The surface this binder covered was a mix of strand and loop. Strands offered exposed backbone for hydrogen bonding, a nearby loop presented greasy isoleucine and proline side chains, and other loops added acidic residues. It belonged to the target, a UreE urease accessory N-terminal domain-containing protein from Ureaplasma, and the binder was a nanobody of 120 residues.

Target sequence: MIYKEIVRNIIKHPLILPDGKHYHLHKILTSKDELRKGEVTLVAENGKEYTVDLSAFVDLLVDGDCIFDDNHSLVALYFDDAK

Starting nanobody: QLQLVESGGGLVQPGGSLRLSCEASGFTFSSSDMGWYRQAPGKQRELVAYILYYGSTIYADSVKGRFTISRDNAKNTVYLQMNSLRPEDTAIYYCAKASVDSDGEVEWYWGKGTPVTVSS

The two are predicted to dock like this:
Amino acid sequence: MIYKEIVRNIIKHPLILPDGKHYHLHKILTSKDELRKGEVTLVAENGKEYTVDLSAFVDLLVDGDCIFDDNHSLVALYFDDAK
Amino acid sequence: QLQLVESGGGLVQPGGSLRLSCEASGFTFSSSDMGWYRQAPGKQRELVAYILYYGSTIYADSVKGRFTISRDNAKNTVYLQMNSLRPEDTAIYYCAKASVDSDGEVEWYWGKGTPVTVSS
């Protein structure tokens, strides 16, 4: 599976969940330079791998942008601004 | 028990300044991302400012240049410095933390809020 879109931003639109509903959040710490390479495989904090190609709009990406939301799990990108 | 206690709200004239504080307890503050959100009557809660545990900050466009989020890990406190306040900044301001447990489940924690009124 190659993820090519941002589906939401978890920081700008936080989860306000009804009672009993839970999400799993998986953070990917990466850089815009890495994403400019095109198709890349990233490793989330839980060790899972995600293959993305976001190079078409990498300059628009911000912290908390999610590549995946299936109503149970979120996978969100975070950028270290140290280069 | 996880607690988020906001303070520093009040009534202020347009152009004025306020500093909000959020004292946190019941979790490892220095490794946590923290945020300020606000909600005006009849509106959805919206991002104001967010600070990641490594120091990176995110602001809503409407507050950039006027508001500054900061943290003091020694005091388990996150701050919001609000300058050049406008009537549209009137809202209840909430401190926020997302908590992730050992199973990866995330739950958002919100303080009780501190009201800010900007009016002449």
């Amino acid at each position: 599976m190659i993820y090519k879109e941002i589906v939401r931003n978890i920081i700008k639109h936080p989860l306000i969940l009804p009672d009993g509903k839970h999400y799993h959040l998986h953070k990917i710490l990466t850089s815009k330079d890495e994403l400019r390479k095109g198709e890349v495989t990233l490793v989330a904090e839980n060790g899972k791998e995600y293959t993305v190609d976001l190079s078409a709009f990498v300059d628009l990406l911000v912290d908390g942008d999610c590549i995946f939301d299936d109503n149970h799990s979120l996978v969100a990108l975070y950028f270290d601004d140290a280069k | 028990q996880l607690q988020l206690v906001e303070s520093g709200g009040g009534l202020v004239q347009p152009g004025g300044s306020l500093r909000l504080s959020c004292e946190a307890s019941g979790f490892t503050f220095s490794s946590s991302d923290m945020g300020w959100y606000r909600q005006a009557p009849g509106k959805q809660r919206e991002l104001v400012a967010y600070i990641l545990y490594y120091g990176s900050t995110i602001y809503a466009d409407s507050v950039k240049g006027r508001f500054t989020i900061s943290r003091d890990n020694a005091k388990n406190t996150v701050y919001l410095q609000m300058n050049s306040l406008r009537p549209e900044d009137t809202a209840i301001y909430y401190c926020a933390k997302a908590s992730v447990d050992s199973d990866g489940e995330v739950e958002w924690y919100w303080g009780k809020g501190t009201p800010v009124t900007v009016s002449s």

Residues are numbered sequentially along each chain, with no antibody numbering scheme. However plausible they look, the structures and binding effects here were all computed, and none was measured.

In the starting model, the nanobody's CDR3 loop ran alongside a target strand, with Gly104 and Val106 making backbone-to-backbone hydrogen bonds to target Leu25 and Tyr23. The binder's Tyr37, Leu47, Tyr50, Ile58, Trp108 and Trp110 gathered around the target loop carrying Ile11 and Pro14. In CDR2, Leu52 rested against target Asp63 and Tyr78, and Tyr54 hydrogen-bonded to the backbone of target Phe79. From CDR1, Asp33 formed a salt bridge with target Lys27.

A script chose the swaps. Each mutant was built on, and compared with, the best design so far, called the template. Swaps always refer to binder positions.

The Y50H/D103E mutant's predicted affinity for the target decreased. Tyr50 in CDR2 had leaned on target Ile11, and Asp103 in CDR3 had used its backbone to hydrogen-bond to target His24. The mutant could not be placed reliably, so its new contacts were unknown. Histidine is a smaller, more polar partner for an isoleucine, which may have mattered, but either swap could have been responsible. The starting design remained the template.

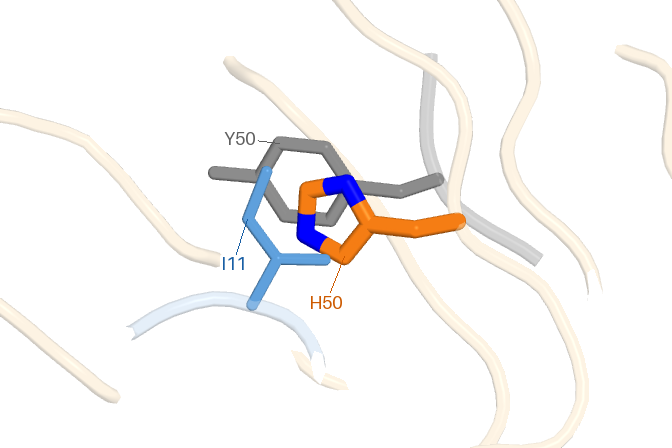
Y50H beside target Ile11, with the old side chain in gray, the new one in orange and the target in blue. Each close-up shows one of several predicted models, with close polar atoms joined by dashes; only those that persist from model to model count as bonds in the text.

The binder bearing E105Y was predicted to engage the target about as tightly as the template did. The new CDR3 tyrosine lay against target His22 and His24, just as the glutamate had. Elsewhere, binder Ser56 gained a hydrogen bond to target Asp63, while binder Trp110 lost its contact with target Pro14. The histidines apparently did not need an acidic neighbor. The swap was not kept.

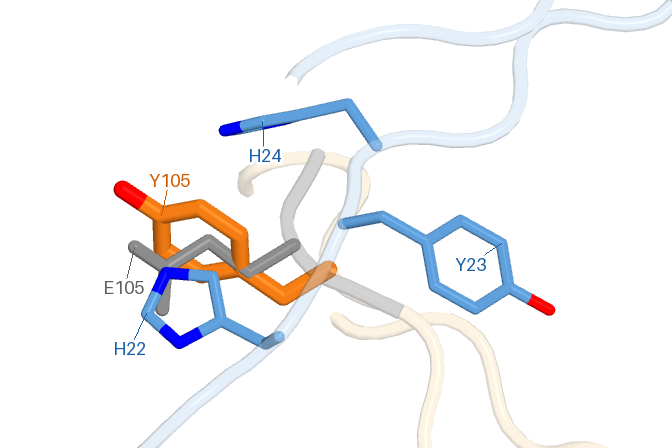
E105Y with target His22, Tyr23 and His24.

For Y54F/V106T, the computed verdict was a roughly equivalent binder. Without its hydroxyl, residue 54 gave up the hydrogen bond to target Phe79 and settled against target Leu29. Thr106 preserved the backbone pairing with target Tyr23 and added hydrogen bonds to the target backbone at Tyr23 and Leu25, although it no longer packed against Tyr23. Gains and losses may have canceled, and the template stayed as it was.

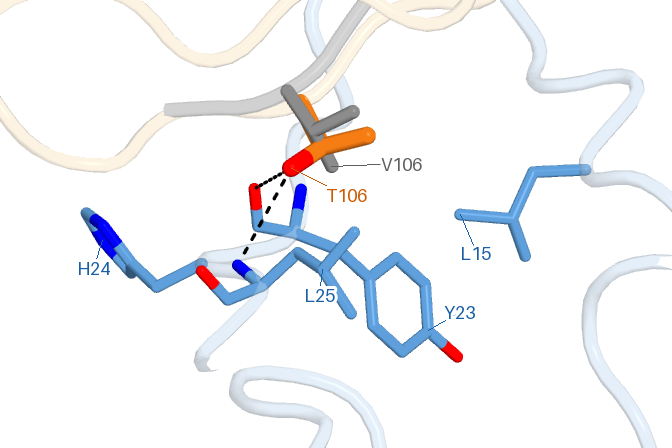
V106T among target Leu15, Tyr23, His24 and Leu25.

With L52R/V106A, the binder was expected to bind more tightly. Arg52 kept the leucine's packing against target Asp63 and Tyr78 and added a salt bridge to Asp63. Arginine suits such a spot because its long stem can lie against a ring while its charged tip meets a carboxylate. Ala106 retained the backbone pairing and fitted against target Tyr23, His24 and Leu25. Meanwhile, binder Asp33 lost its salt bridge to target Lys27, and binder Ile58 lost contact with target Asp63. The new charge pair was an attractive explanation, though the swaps came together and neither could claim the gain alone. This mutant became the template.

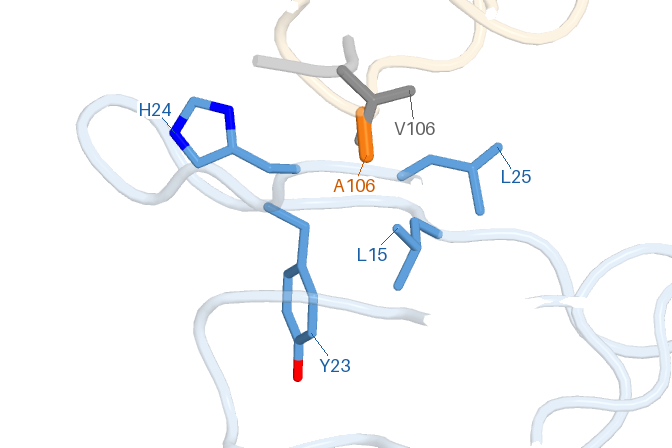
V106A with target Leu15, Tyr23, His24 and Leu25.

Introduced into the new template, I58H/D101W produced a predicted loss in binding. Ile58 in CDR2 had packed against target Ile11, whereas Asp101 in CDR3 had only grazed target Glu45. No trustworthy model of the mutant complex emerged. A polar ring may have been a poor replacement beside Ile11, or the bulky tryptophan may have disturbed CDR3. Both swaps were dropped.

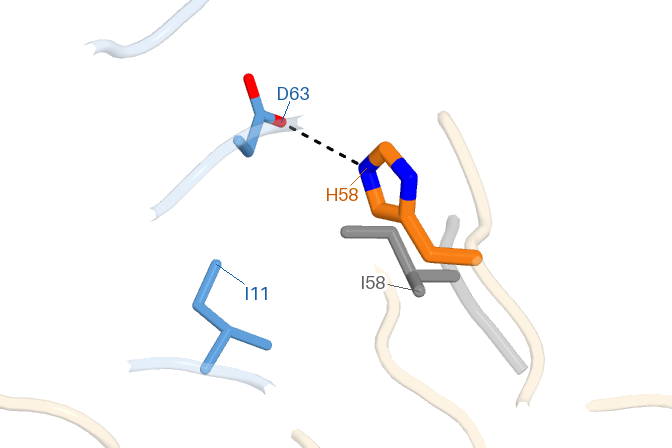
I58H near target Ile11 and Asp63.

The D33S/R52F mutant's modelled affinity fell steeply. Asp33 had by now been only brushing target Tyr78, while Arg52 had supplied both packing and the salt bridge to target Asp63. The mutant's position on the target was uncertain. Phenylalanine cannot pair with a negative charge, which made R52F the likelier culprit, although D33S was not tested alone. The template was retained.

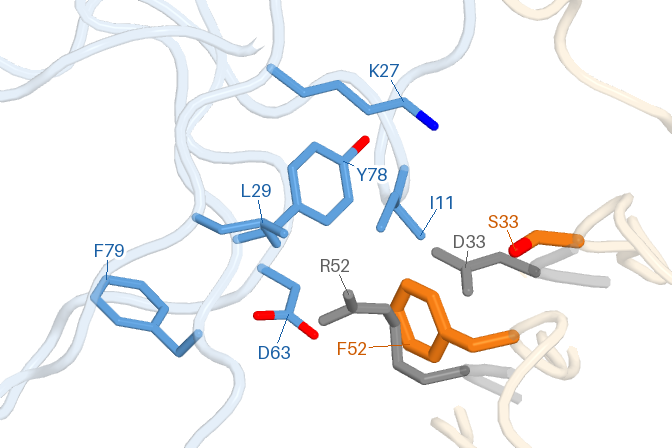
R52F and D33S, with target residues including Lys27, Asp63 and Tyr78.

The binder bearing Y50L/D101H was predicted to hold the target far less tightly than the template did. It had no dependable binding geometry to compare with the old contacts, Tyr50 on target Ile11 and Asp101 at the fringe of target Glu45. Leucine is hydrophobic, so if position 50 caused the loss, greasiness alone could not replace the broad tyrosine ring. The mutant was discarded.

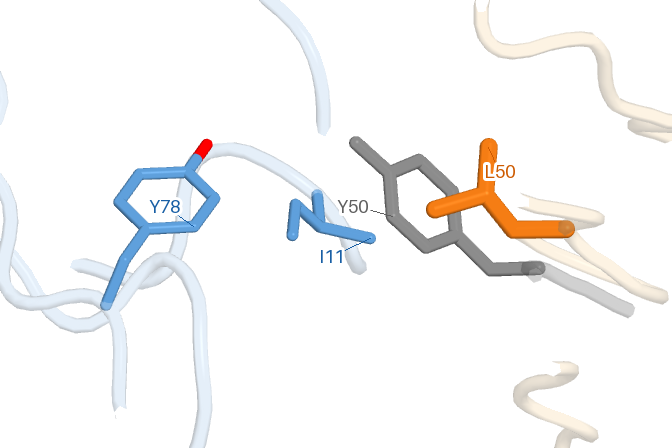
Y50L beside target Ile11 and Tyr78.

For R52V, the prediction was an impaired binder. This single swap tested the arginine directly. Valine is short, branched and neutral, unable to form the salt bridge to target Asp63 and with less reach toward target Tyr78. The complex could not be modelled with confidence, so that explanation remained an inference, but it fitted a role for both length and charge. Arg52 stayed.

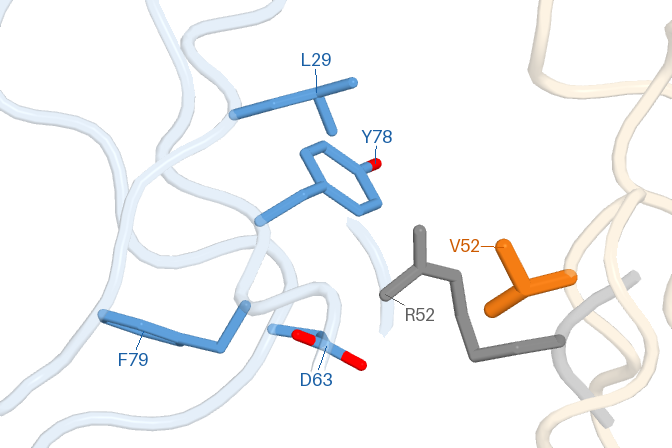
R52V with target Leu29, Asp63, Tyr78 and Phe79.

With Y54L/E107Y, the binder was expected to bind about as tightly as before. In the template, Tyr54 had hydrogen-bonded to the backbone of target Phe79 and rested on target Asp80 and Ala82. Leucine lost that bond and lay against target Asp81 and Ala82. In CDR3, Glu107 had scarcely reached target His22, and its replacement found no lasting contact. The hydrogen bond from position 54 looked dispensable, but neither swap was carried forward.

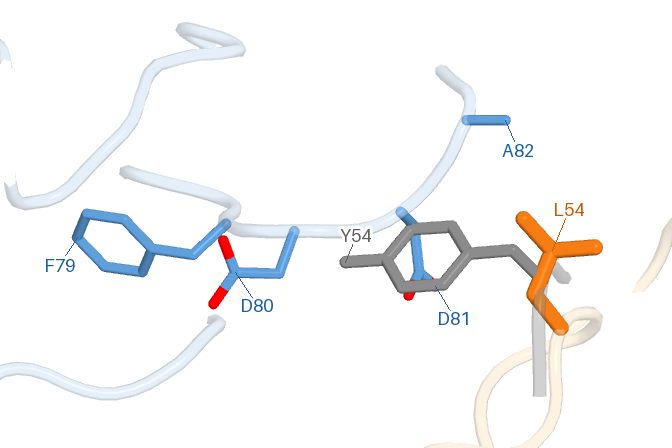
Y54L along target Phe79, Asp80, Asp81 and Ala82.

Introduced into the template, E105V produced essentially no net change in predicted binding. Valine still touched target His22 but could not hydrogen-bond to it as the glutamate had. Binder Tyr54 also lost its bond to target Phe79, and binder Ala106 slipped away from target Leu25. Hydrogen bonds near a protein's surface compete with water, which may be why losing these cost so little. The template was unchanged.

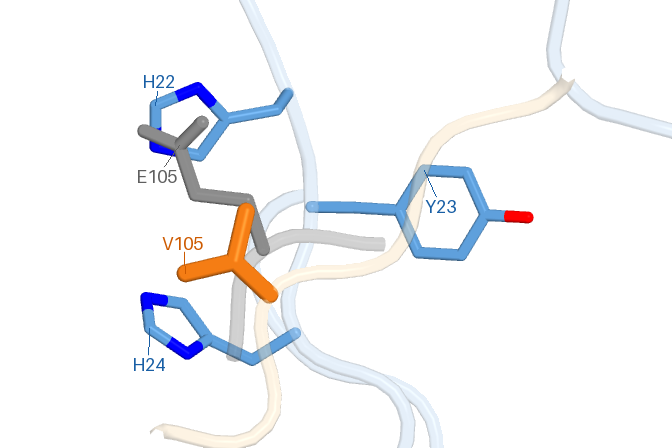
E105V next to target His22, Tyr23 and His24.

The D33V/R52Q mutant's computed affinity decreased sharply. No convincing complex was found, leaving only the old contacts as a guide: a marginal one from Asp33 to target Tyr78, and the packing and salt bridge of Arg52. Glutamine is fairly long and polar but has no charge to offer target Asp63. Valine at 33 may have done harm of its own, and the pair was rejected.

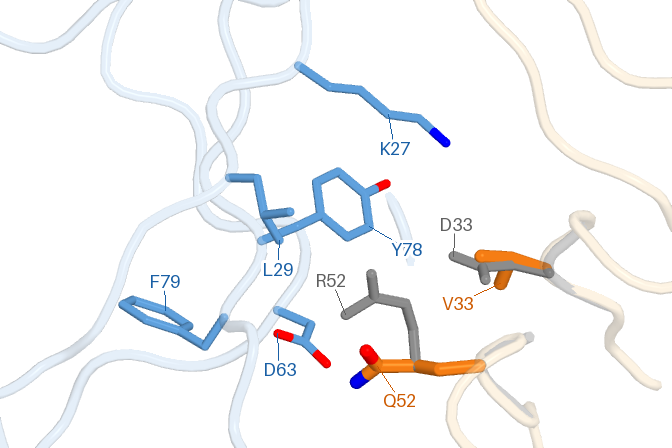
R52Q and D33V, with the mutant laid onto the earlier design's pose, near target Lys27, Asp63 and Tyr78.

The binder bearing Y50D was predicted to engage the target much less tightly than the template did. Here position 50 changed alone, and the nanobody no longer had a well-defined placement. Aspartate removed the ring that had covered target Ile11 and would have put a charge beside that hydrocarbon side chain, where shedding water is costly. Tyr50 was retained.

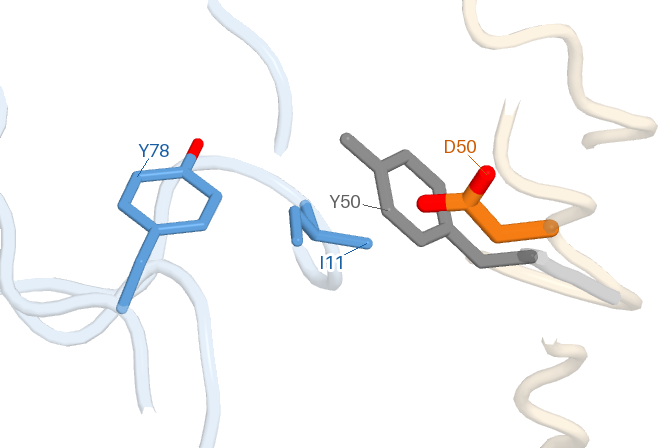
Y50D with target Ile11 and Tyr78.

For R52W/D103E, the computed verdict was a severely impaired binder. Arg52 had been paired with target Asp63, while Asp103 had made only glancing contact with target His24. The mutant's contacts could not be established. Tryptophan offers plenty of surface but is rigid and uncharged, so bulk seemed no substitute for arginine. Still, D103E had also appeared in an earlier losing mutant and could not be cleared. Neither swap was kept.

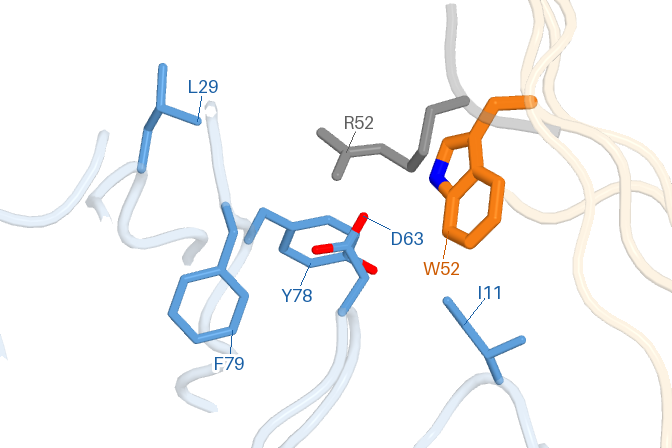
R52W among target Ile11, Leu29, Asp63, Tyr78 and Phe79.

With D101Q, the binder was expected to bind about as tightly as the template. The aspartate had hardly met target Glu45, and the glutamine made no persistent contact. That tolerance hinted that the earlier losses involving position 101 came from the accompanying swaps at 58 and 50, although tryptophan and histidine need not behave like glutamine. The template kept Asp101.

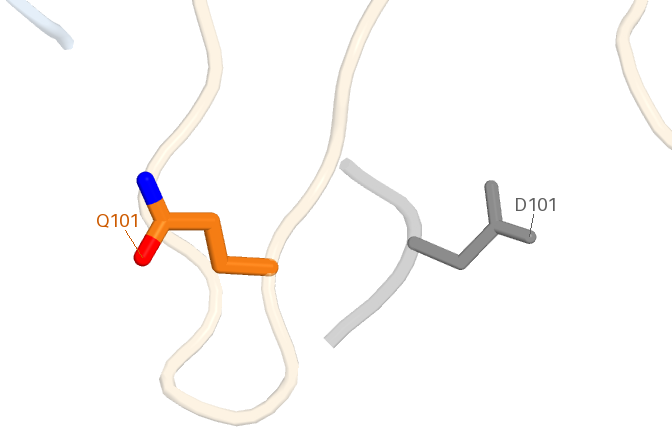
D101Q, with the old binder laid onto the new pose and no target residue close enough to be drawn.

Placed in the template, Y54M left predicted binding about where it was. Methionine only skimmed target Phe79 and Asp80, giving up the tyrosine's hydrogen bond and packing. Other binder residues may have compensated: Arg52 picked up a hydrogen bond to the backbone of target Phe79, and Trp108 both packed against and hydrogen-bonded to target Tyr23. The swap was not adopted.

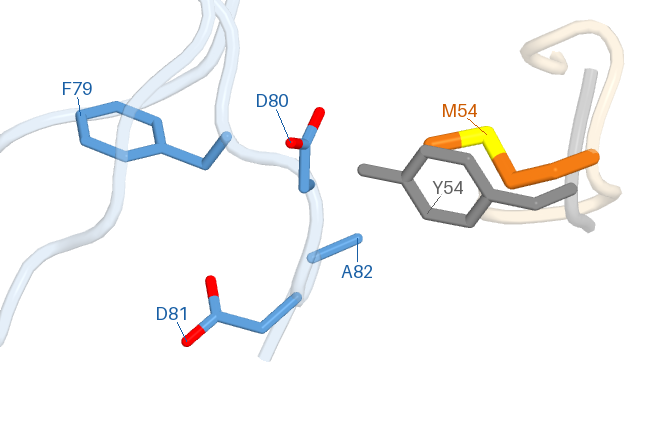
Y54M beside target Phe79, Asp80, Asp81 and Ala82.

The Y50Q mutant's predicted affinity dropped a long way. The tyrosine that had rested on target Ile11 was gone, and no reliable structure showed what took its place. Glutamine is neutral, so an unwelcome charge could not be the whole story at position 50. What histidine, leucine, aspartate and glutamine all lacked was a large aromatic ring, which suggested that the ring itself mattered. The template kept Tyr50.

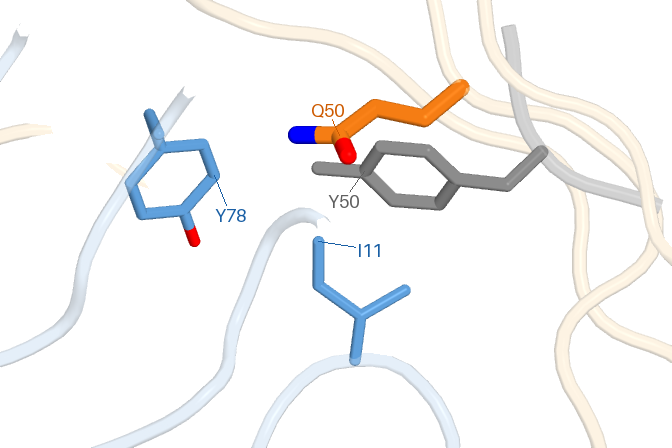
Y50Q near target Ile11 and Tyr78.

The binder bearing Y54F was predicted to engage the target more tightly than the template did. Phenylalanine stayed against target Asp80 but lost the hydrogen bond to target Phe79 and the packing on target Ala82, so the contacts did not explain the gain. Perhaps the ring sat more comfortably without a hydroxyl to accommodate. The same swap had made no clear difference alongside V106T in the starting design, a reminder that an outcome can depend on the surrounding sequence. Phe54 joined Arg52 and Ala106 in the template.

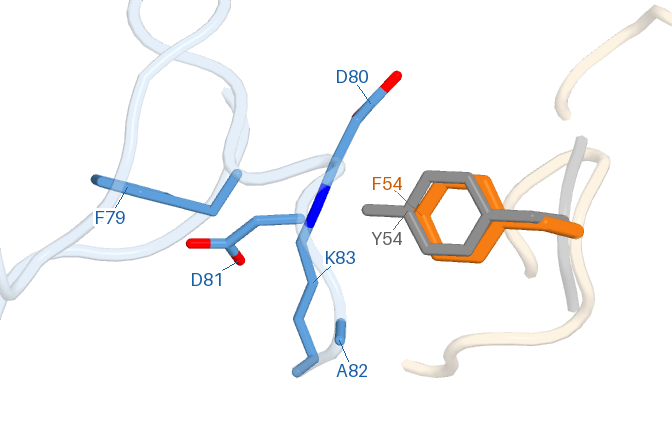
Y54F alongside target Phe79, Asp80, Asp81, Ala82 and Lys83.

For F54K/W108L, the computed verdict was a weaker binder. Lysine might have paired with target Asp80, but it scarcely reached the residue that phenylalanine had rested on. In CDR3, Trp108 had spanned target Ile10, Ile11 and Pro14, whereas the smaller leucine met only Pro14. Elsewhere, binder Tyr53 lost a hydrogen bond to target Asp80, and binder Trp110 came off target Pro14. A hydrogen bond to target His22 passed from binder Glu105 to Glu107, and Glu105 settled against target His24. Reduced aromatic packing was a plausible cause, at either swapped position or both. Phe54 and Trp108 stayed.

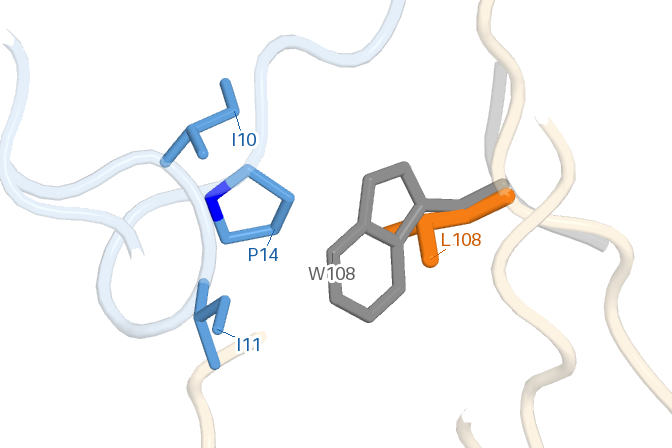
W108L with target Ile10, Ile11 and Pro14.

With A98L/E105Q, the binder was expected to bind much more tightly. Ala98 in CDR3 had made no lasting contact, while the longer leucine just reached target Ile10, Tyr23, Leu25 and Tyr78. Gln105 still lay against target His22 but lacked the glutamate's hydrogen bond. Binder Trp108 gained a hydrogen bond to target Tyr23 and gave up its packing on target Ile11. Leucine may have partly filled a hydrophobic gap, and the earlier swaps at 105 had changed little. Its contacts were light, however, and neither swap was tested alone, so the credit belonged to the pair. Both were kept.

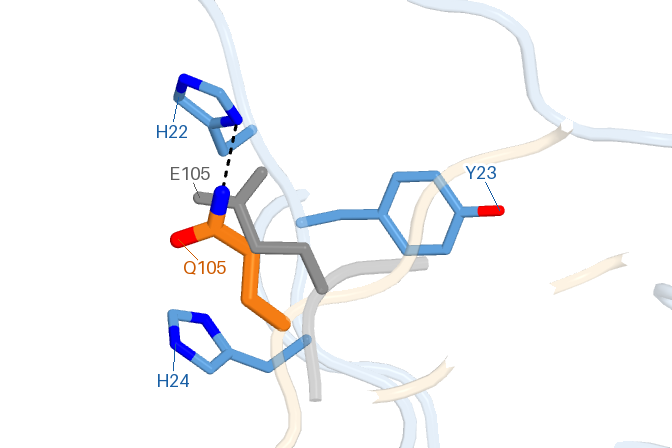
E105Q beside target His22, Tyr23 and His24.

That mutant was the best design overall. It differed from the start by L52R/Y54F/A98L/E105Q/V106A and was predicted to bind far better, through a confidently modelled interface.

Final nanobody: QLQLVESGGGLVQPGGSLRLSCEASGFTFSSSDMGWYRQAPGKQRELVAYIRYFGSTIYADSVKGRFTISRDNAKNTVYLQMNSLRPEDTAIYYCAKLSVDSDGQAEWYWGKGTPVTVSS

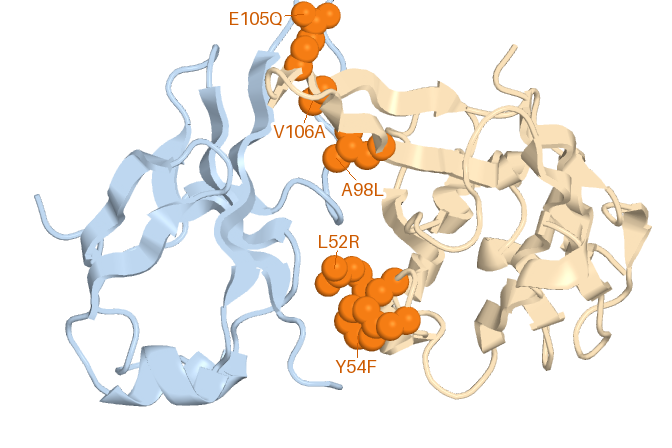
The whole final complex, with the target in pale blue, the binder in pale orange and the side chains that differ from the start as orange spheres.

Taken together, the predictions favored a binder that covered the target's Ile11 and Pro14 loop with aromatic and hydrophobic side chains. Binder Tyr50 was the clearest case, since every mutant that replaced it fared worse. It was backed by Trp108 and by the framework residues Tyr37, Leu47 and Trp110, though those three were never swapped. The other apparent anchor was a long, positively charged side chain at 52: in the final model, Arg52 lay on target Tyr78 and formed salt bridges with both target Asp63 and Asp80.

Along the target strand, the models favored backbone pairing from binder Gly104 and Ala106 to target Leu25 and Tyr23, with hydrophobic support from binder Leu98 and Val100. Phenylalanine did best at 54, against target Asp80 and Ala82, with no need for a hydroxyl. Position 105 tolerated varied side chains, and the best design had a neutral glutamine there. The predictions argued most clearly against smaller or more polar residues at 50 and against giving up the charge at 52. On the weaker evidence of paired swaps, they also discouraged histidine at 58, lysine at 54 and shrinking Trp108.